User: The target is an antibiotic biosynthesis monooxygenase from Flavobacteriaceae: MIMEIMVKFELSAQENHIENIKVFFEKILQDTRDFDGCTGAQVSRSEQNPDKIVLIEYWESDTHFQKYLDWRKQTGDFNTLGSMLTTDPDIQIFELITTA
The starting nanobody is: QVQLQESGGGLVQAGGSLRLSCAASGSISSLDGTGWYRQAPGKQRELLASILRNGDTLYADSVKDRFTISRDNAKNTVYLQINSLKPEDTAVYYCNSFTEQPSFTFKRYWGQGTQVTVSS

Predicted structure:
Amino acid sequence: MIMEIMVKFELSAQENHIENIKVFFEKILQDTRDFDGCTGAQVSRSEQNPDKIVLIEYWESDTHFQKYLDWRKQTGDFNTLGSMLTTDPDIQIFELITTA
Amino acid sequence: QVQLQESGGGLVQAGGSLRLSCAASGSISSLDGTGWYRQAPGKQRELLASILRNGDTLYADSVKDRFTISRDNAKNTVYLQINSLKPEDTAVYYCNSFTEQPSFTFKRYWGQGTQVTVSS
């Protein structure tokens, strides 16, 4: 059974680098949305903790998401993002129970 | 294991320049990038500039007109040229290198820091 998923990335930005992260996602996020199996991607900033950023992605399956991760690693974009973070991203994968 | 050694700090008058060096040794072939940070007394450590394996550079807006990061691969050394120094640039300057690990995690290595003191 192939299950549609949501992936949540919690990111902790280096102080004074939020604009660099915004520019980074403006450059790369459309490639994510265009990748086979992606059904949505949004990045948002916490109102209460402005160094916290959440990226939500929707994928047709975990297999699609894993192929995307392999591709993104090869581009070097994970290194670029990682250089702007204070801690490792927190990545959680959720099965969609319902779309109602 | 990676070891980082900063050098090039010191006392300098306002308006002066320094070139800081971060020499890397050990298992350095896996490093994905290096950044320069500073920490003034009573303040949080702030990232000033980064240079990535592919040569791309990033700068904090506050320093991009005065600071330049560069790398000499033959010497395994990353430099931070700091120009037009002001008393508010007084801080301990640290280099940090990182390696991307599986599962989008990063192993980070820190130097011990080099003091920069800018007198008016």
How does it sit?

Reply: Its CDR3 loop lays Phe104 and Phe106 on a largely nonpolar target patch around Phe78, Gly82, Pro89 and Ile91. CDR1 and CDR2 meet the target's helix at Asn79, Thr80 and Met84, while the framework touches target Gln14 and His17. Numbering is sequential along each chain. All structures and binding outcomes here are computed predictions, not measurements.

User: Binder Phe106 rests on target Gly82 and Pro89, with a backbone hydrogen bond to Asp88. Should Phe106Lys be avoided?

Reply: Yes, predicted binding drops sharply. No reliable pose emerges, probably because a flexible, charged chain replaces a ring on a nonpolar surface.

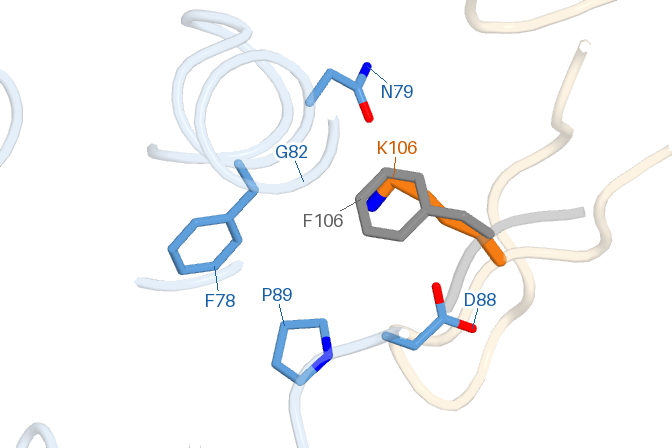
Phe106Lys, with the old side chain gray, the new one orange, and target residues including Gly82 and Pro89 blue. These views use one predicted model apiece and draw its polar contacts as dashes; the text goes by what most predictions agree on, which may be fewer bonds.

User: Would Phe106Trp, at that same spot, leave the nanobody binding any differently?

Reply: Yes, it is predicted to bind more strongly, and becomes the working design. Tryptophan keeps the old contacts, reaches target Phe78 and hydrogen-bonds to Asn79. Its broader ring and ring NH plausibly explain the gain. Binder Glu100 also bonds to target Asn79, though two hydrogen bonds elsewhere disappear.

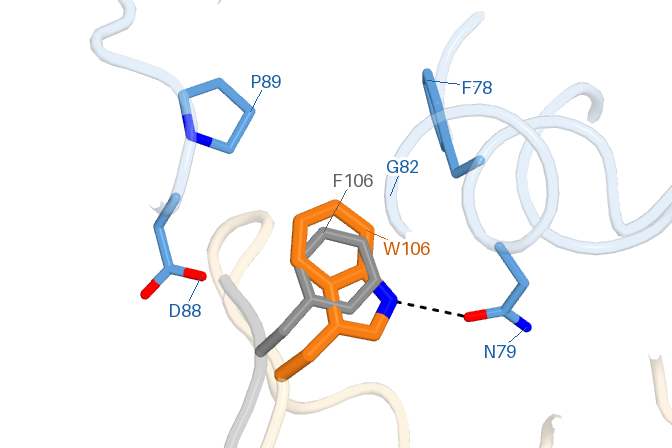
Phe106Trp beside target Phe78, Asn79, Gly82 and Pro89.

User: Binder Gly33 has no steady contact, Leu58 touches target Met84, and Thr105 touches target Asp88. Were the binder to carry Gly33Val, Leu58Ile and Thr105Ser, how would it fare?

Reply: Likely better, by prediction, so all three join the working design. Val33 meets target Asn79, Ile58 adds target Asn20, and Ser105 stays against target Asp88. Extra packing may help, but no single swap can take the credit.

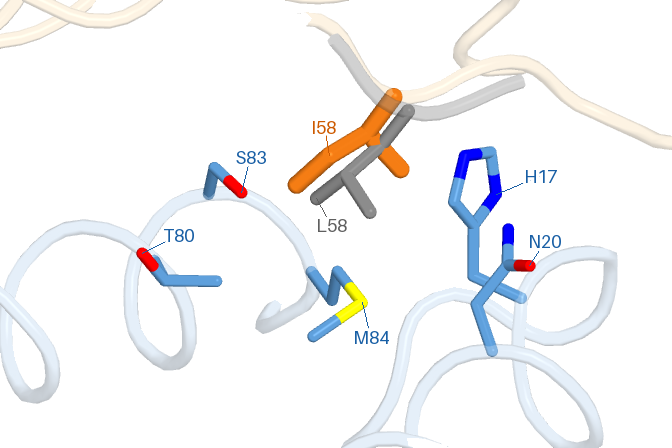
Leu58Ile beside target Asn20 and Met84.

User: Binder Tyr59 has a backbone hydrogen bond to target Asn20, Phe98 lies against target Gly82 and Ser83, and Ser105 touches target Asp88. Determine whether binding rises after Tyr59His, Phe98Leu and Ser105Asn.

Reply: No, predicted binding stays about flat, and the working design stands. His59 and Asn105 preserve the old contacts, while Leu98 only grazes the helix. A backbone bond may tolerate different side chains.

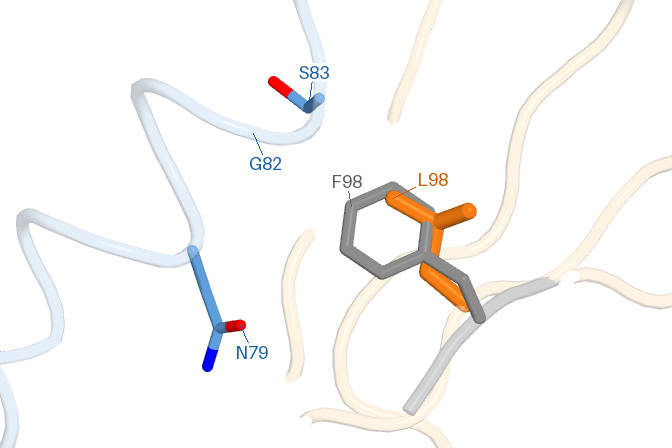
Phe98Leu beside target Gly82 and Ser83.

User: Binder Leu52 touches target Thr80, Glu100 hydrogen-bonds to target Asn79, and Ser105 meets target Asp88. Do Leu52Phe, Glu100Ser and Ser105Leu render the binder less effective?

Reply: Yes, far less effective in the prediction. The pose shifts: Phe52 adds target Ser83, Ser100 hardly reaches Asn79, and Leu105 still meets Asp88. Binder Ile58 leaves target Met84, and Trp106 loses its backbone bond to target Asp88. The blame may be shared.

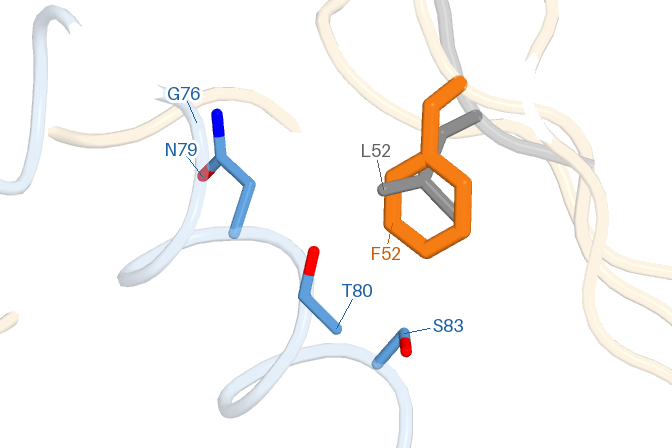
Leu52Phe beside target Thr80 and Ser83.

User: Binder Asp32 touches target Asn79, Phe98 lies on the helix, and Trp106 spans target Phe78, Gly82 and Pro89. Rate Asp32Ile, Phe98His and Trp106Leu together as positive, negative or null for affinity.

Reply: Strongly negative, the prediction suggests, with no dependable pose. Losing tryptophan's broad face and side-chain hydrogen bond is a plausible cause, though this design cannot isolate it.

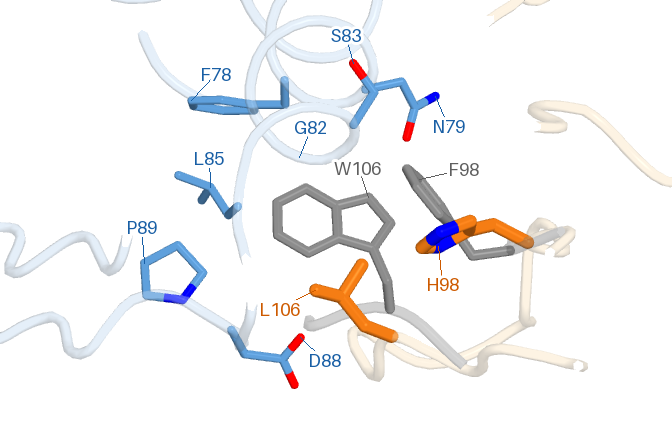
Trp106Leu and Phe98His overlaid on the earlier pose, beside target Phe78, Gly82, Ser83 and Pro89.

User: Binder Asp32 meets target Asn79, Ile58 meets target Asn20 and Met84, and Phe104 nestles among target Leu69, Lys73, Phe78 and Ile91. Should combining Asp32Glu, Ile58Val and Phe104His be avoided?

Reply: Yes, computed binding falls steeply, and the binder's placement becomes uncertain. Histidine may be too polar for that greasy pocket, although the other swaps could contribute.

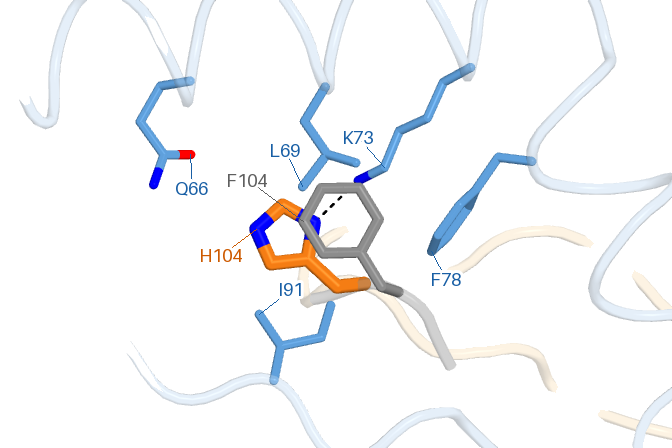
Phe104His beside target Leu69, Lys73, Phe78 and Ile91.

User: Binder Arg108 forms a salt bridge with target Asp88. Would Arg108Thr leave the nanobody binding any differently?

Reply: Yes, it is expected to bind far more weakly. It adopts another pose, with Thr108 just brushing target Asn79. The long, positive side chain probably helps orient the loop.

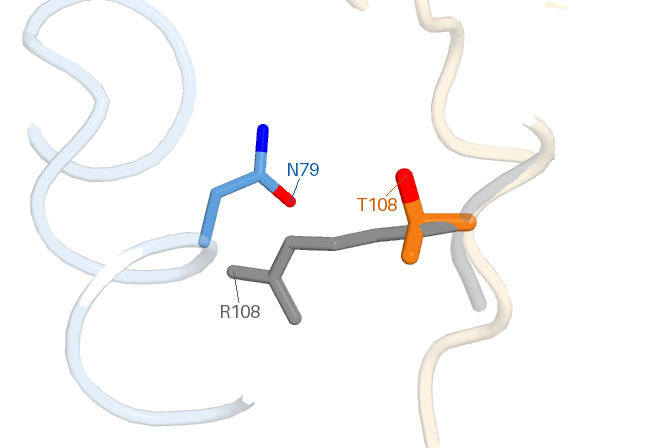
Arg108Thr, with the two binders overlaid, beside target Asn79.

User: Binder Ile58 touches target Asn20 and Met84. Were the binder to carry Ile58Val alone, how would it fare?

Reply: Likely worse than the working design, as modelled. Valine keeps Met84 but loses Asn20, suggesting that one carbon fewer leaves it short of reach.

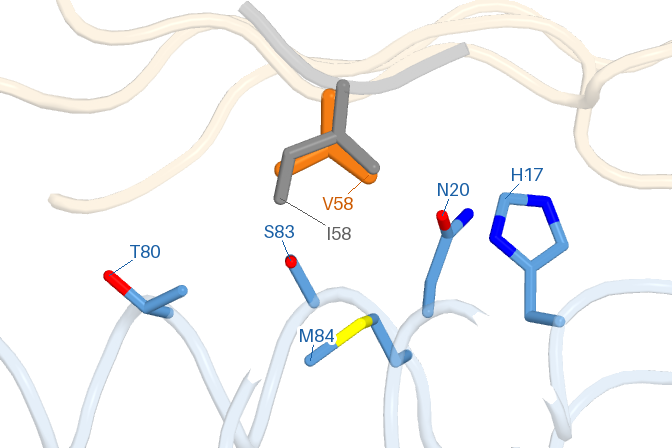
Ile58Val beside target Asn20 and Met84.

User: Binder Glu100 bonds to target Asn79, Phe104 occupies the pocket by target Phe78, and Ser105 touches target Asp88. Determine whether binding rises after Glu100Asp, Phe104Trp and Ser105Gly.

Reply: No, it is predicted to fall. Trp104 adds target Phe9 and Pro89, and the loop gains backbone bonds to target Lys73. However, Asp100 trades Asn79 for Phe78, Gly105 makes little contact, and binder Trp106 loses its backbone bond to Asp88. These losses may outweigh the additions.

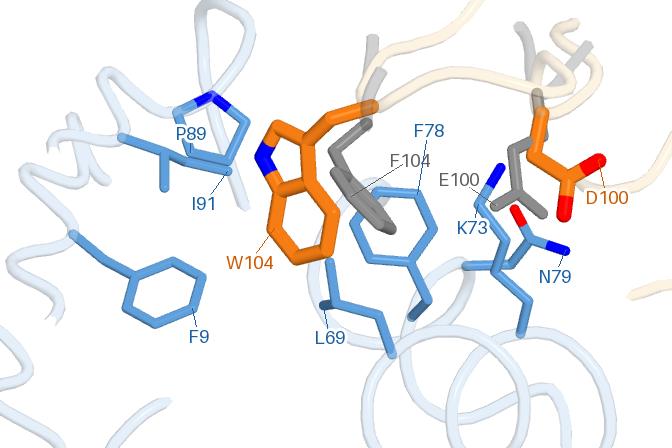
Phe104Trp and Glu100Asp beside target Phe9, Phe78, Asn79 and Ile91.

User: Does Arg108Asp, replacing the binder's salt-bridge partner for target Asp88, render it less effective?

Reply: Yes, far less effective by prediction. No convincing pose forms. Aspartate cannot make that bridge and probably repels Asp88.

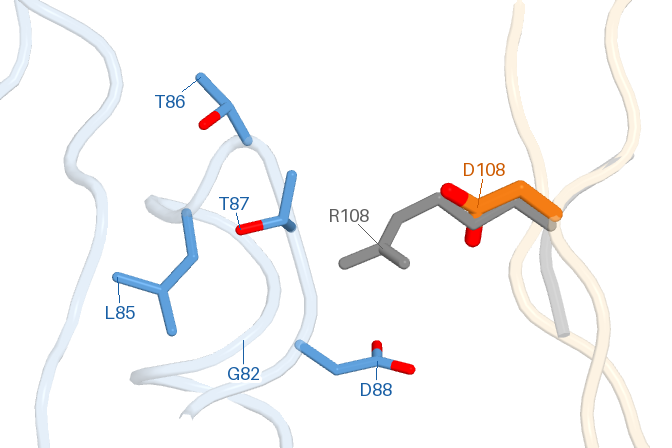
Arg108Asp overlaid on the earlier pose, beside target Gly82, Leu85 and Asp88.

User: Binder Ser50 only skims target Ser83. Rate Ser50Pro as positive, negative or null for affinity.

Reply: Negative, most likely, according to the prediction. Proline sits more snugly against Ser83, so contacts don't explain the loss. Its rigid ring may strain the binder's backbone.

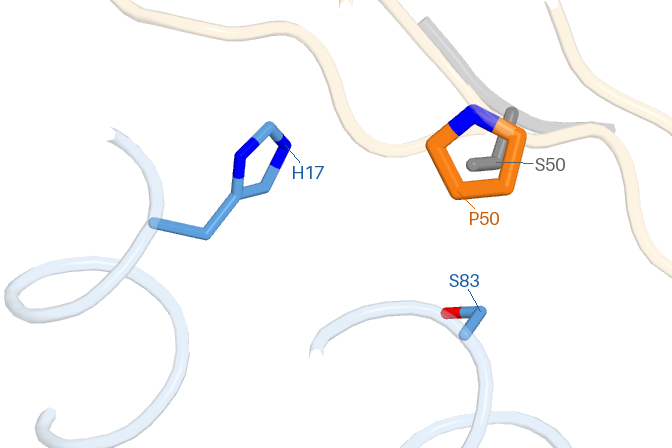
Ser50Pro beside target His17 and Ser83.

User: Binder Phe98 covers target Gly82 and Ser83. Should Phe98Glu be avoided?

Reply: Yes, predicted binding drops heavily, leaving no trustworthy pose. Burying a negative charge against this uncharged stretch of helix is probably costly.

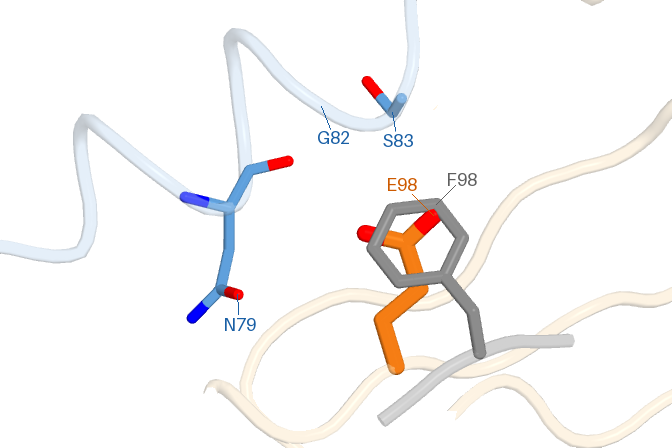
Phe98Glu beside target Asn79, Gly82 and Ser83.

User: Binder Leu52 rests on target Thr80. Would Leu52Phe alone change binding?

Reply: Yes, modelled binding is weaker. The ring adds target Ser83, but binder Ile58 loses target Met84, and binder Glu100 loses its hydrogen bond to target Asn79. The added bulk seems to displace neighboring contacts.

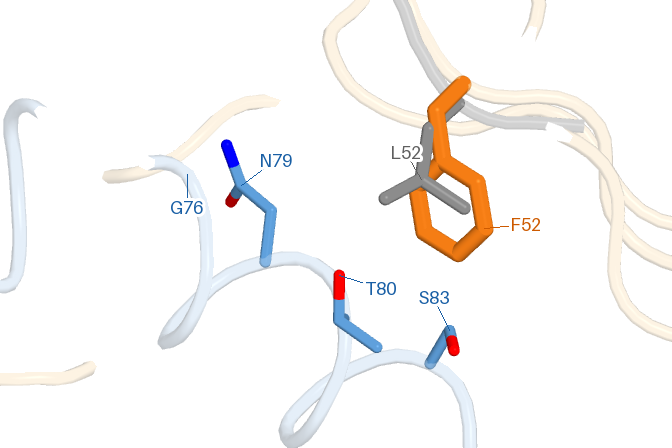
Leu52Phe beside target Asn79, Thr80 and Ser83.

User: Were the binder to carry Ser50Asn, where serine scarcely reaches target Ser83, how would it fare?

Reply: Likely on par, by prediction, so the working design keeps serine. Asparagine presses against Ser83 and hydrogen-bonds to its backbone, while binder Leu47 loses a backbone bond to target Asn16. The two changes may cancel.

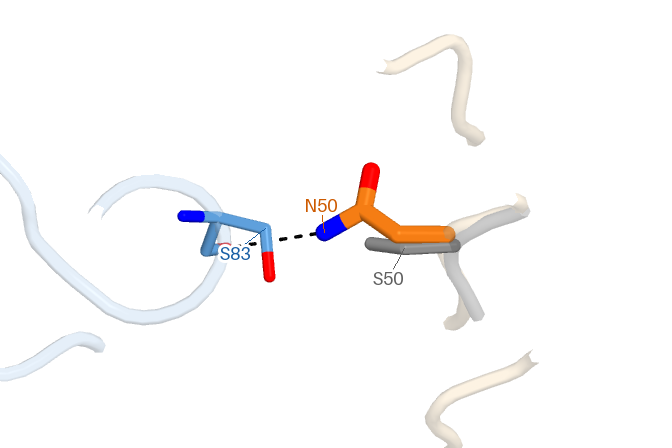
Ser50Asn beside target Ser83.

User: Binder Phe98 still lies on target Gly82 and Ser83. Determine whether binding rises after Phe98Leu alone.

Reply: Yes, predicted binding rises, and Leu98 joins the working design. It touches both residues only lightly, so contacts don't explain the gain; perhaps a smaller nonpolar group fits more easily. Tyr59His and Ser105Asn, singly or together, apparently masked this benefit earlier.

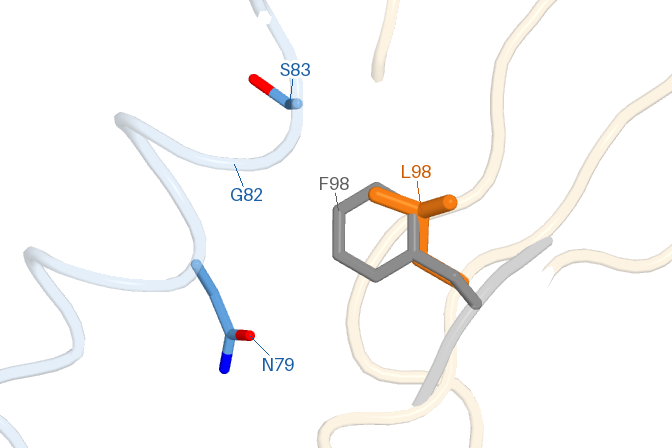
Phe98Leu beside target Asn79, Gly82 and Ser83.

User: Binder Ile58 now touches just target Met84. Does Ile58Tyr render the binder less effective?

Reply: Yes, it is computed to be less effective, so isoleucine stays. Tyrosine adds target Thr80, and binder Glu46 gains a hydrogen bond to target Asn16. Those additions leave the decline unexplained, though the ring may be too bulky.

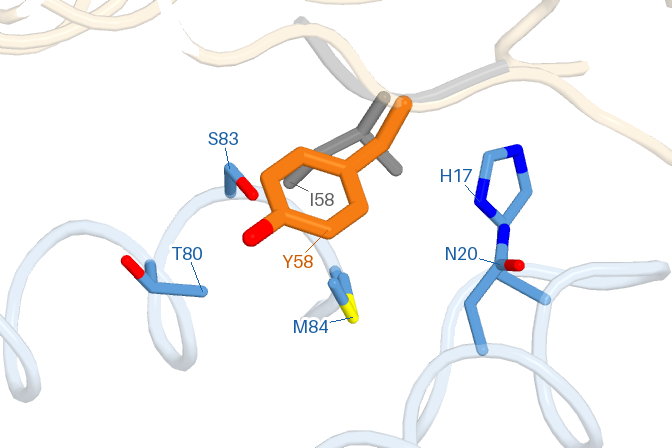
Ile58Tyr beside target Thr80 and Met84.

User: Which design comes out best?

Reply: The one carrying Gly33Val, Leu58Ile, Phe98Leu, Thr105Ser and Phe106Trp. It is predicted to bind far better than the start, with a confidently modelled interface.
Its sequence is: QVQLQESGGGLVQAGGSLRLSCAASGSISSLDVTGWYRQAPGKQRELLASILRNGDTIYADSVKDRFTISRDNAKNTVYLQINSLKPEDTAVYYCNSLTEQPSFSWKRYWGQGTQVTVSS

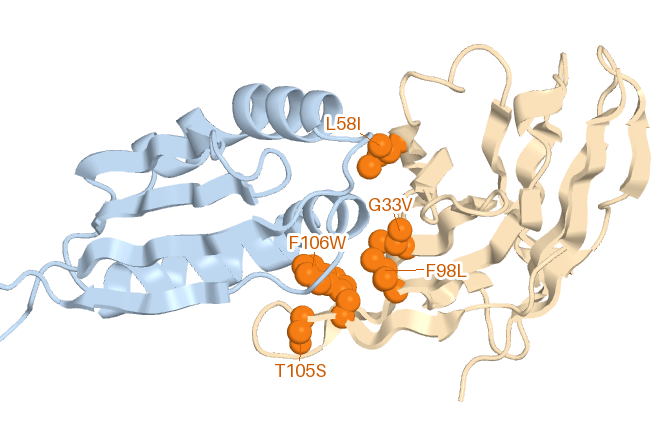
The final complex, with the target pale blue, the binder pale orange and changed side chains as orange spheres.

User: What does this target want from a binder?

Reply: The predictions favor an aromatic core in CDR3. Tryptophan at binder position 106 covers target Phe78, Gly82 and Pro89 while hydrogen-bonding to Asn79 and Asp88. Binder Phe104 meets target Phe78 and Ile91, and binder Glu100 bonds to target Asn79; both look worth keeping, though they change only in combined swaps. Arginine is strongly favored over threonine or aspartate at 108, even though its salt bridge is not among the final design's steady contacts.

Along the target's helix, the predictions favor moderately sized nonpolar side chains: binder Leu52, Ile58 and Leu98, and possibly Val33. They disfavor lysine at 106, glutamate at 98, proline at 50, valine at 58, and the aromatic rings tried at 52 and 58. Side chains that preserve the existing fit tend to fare better than those that simply touch more of the target.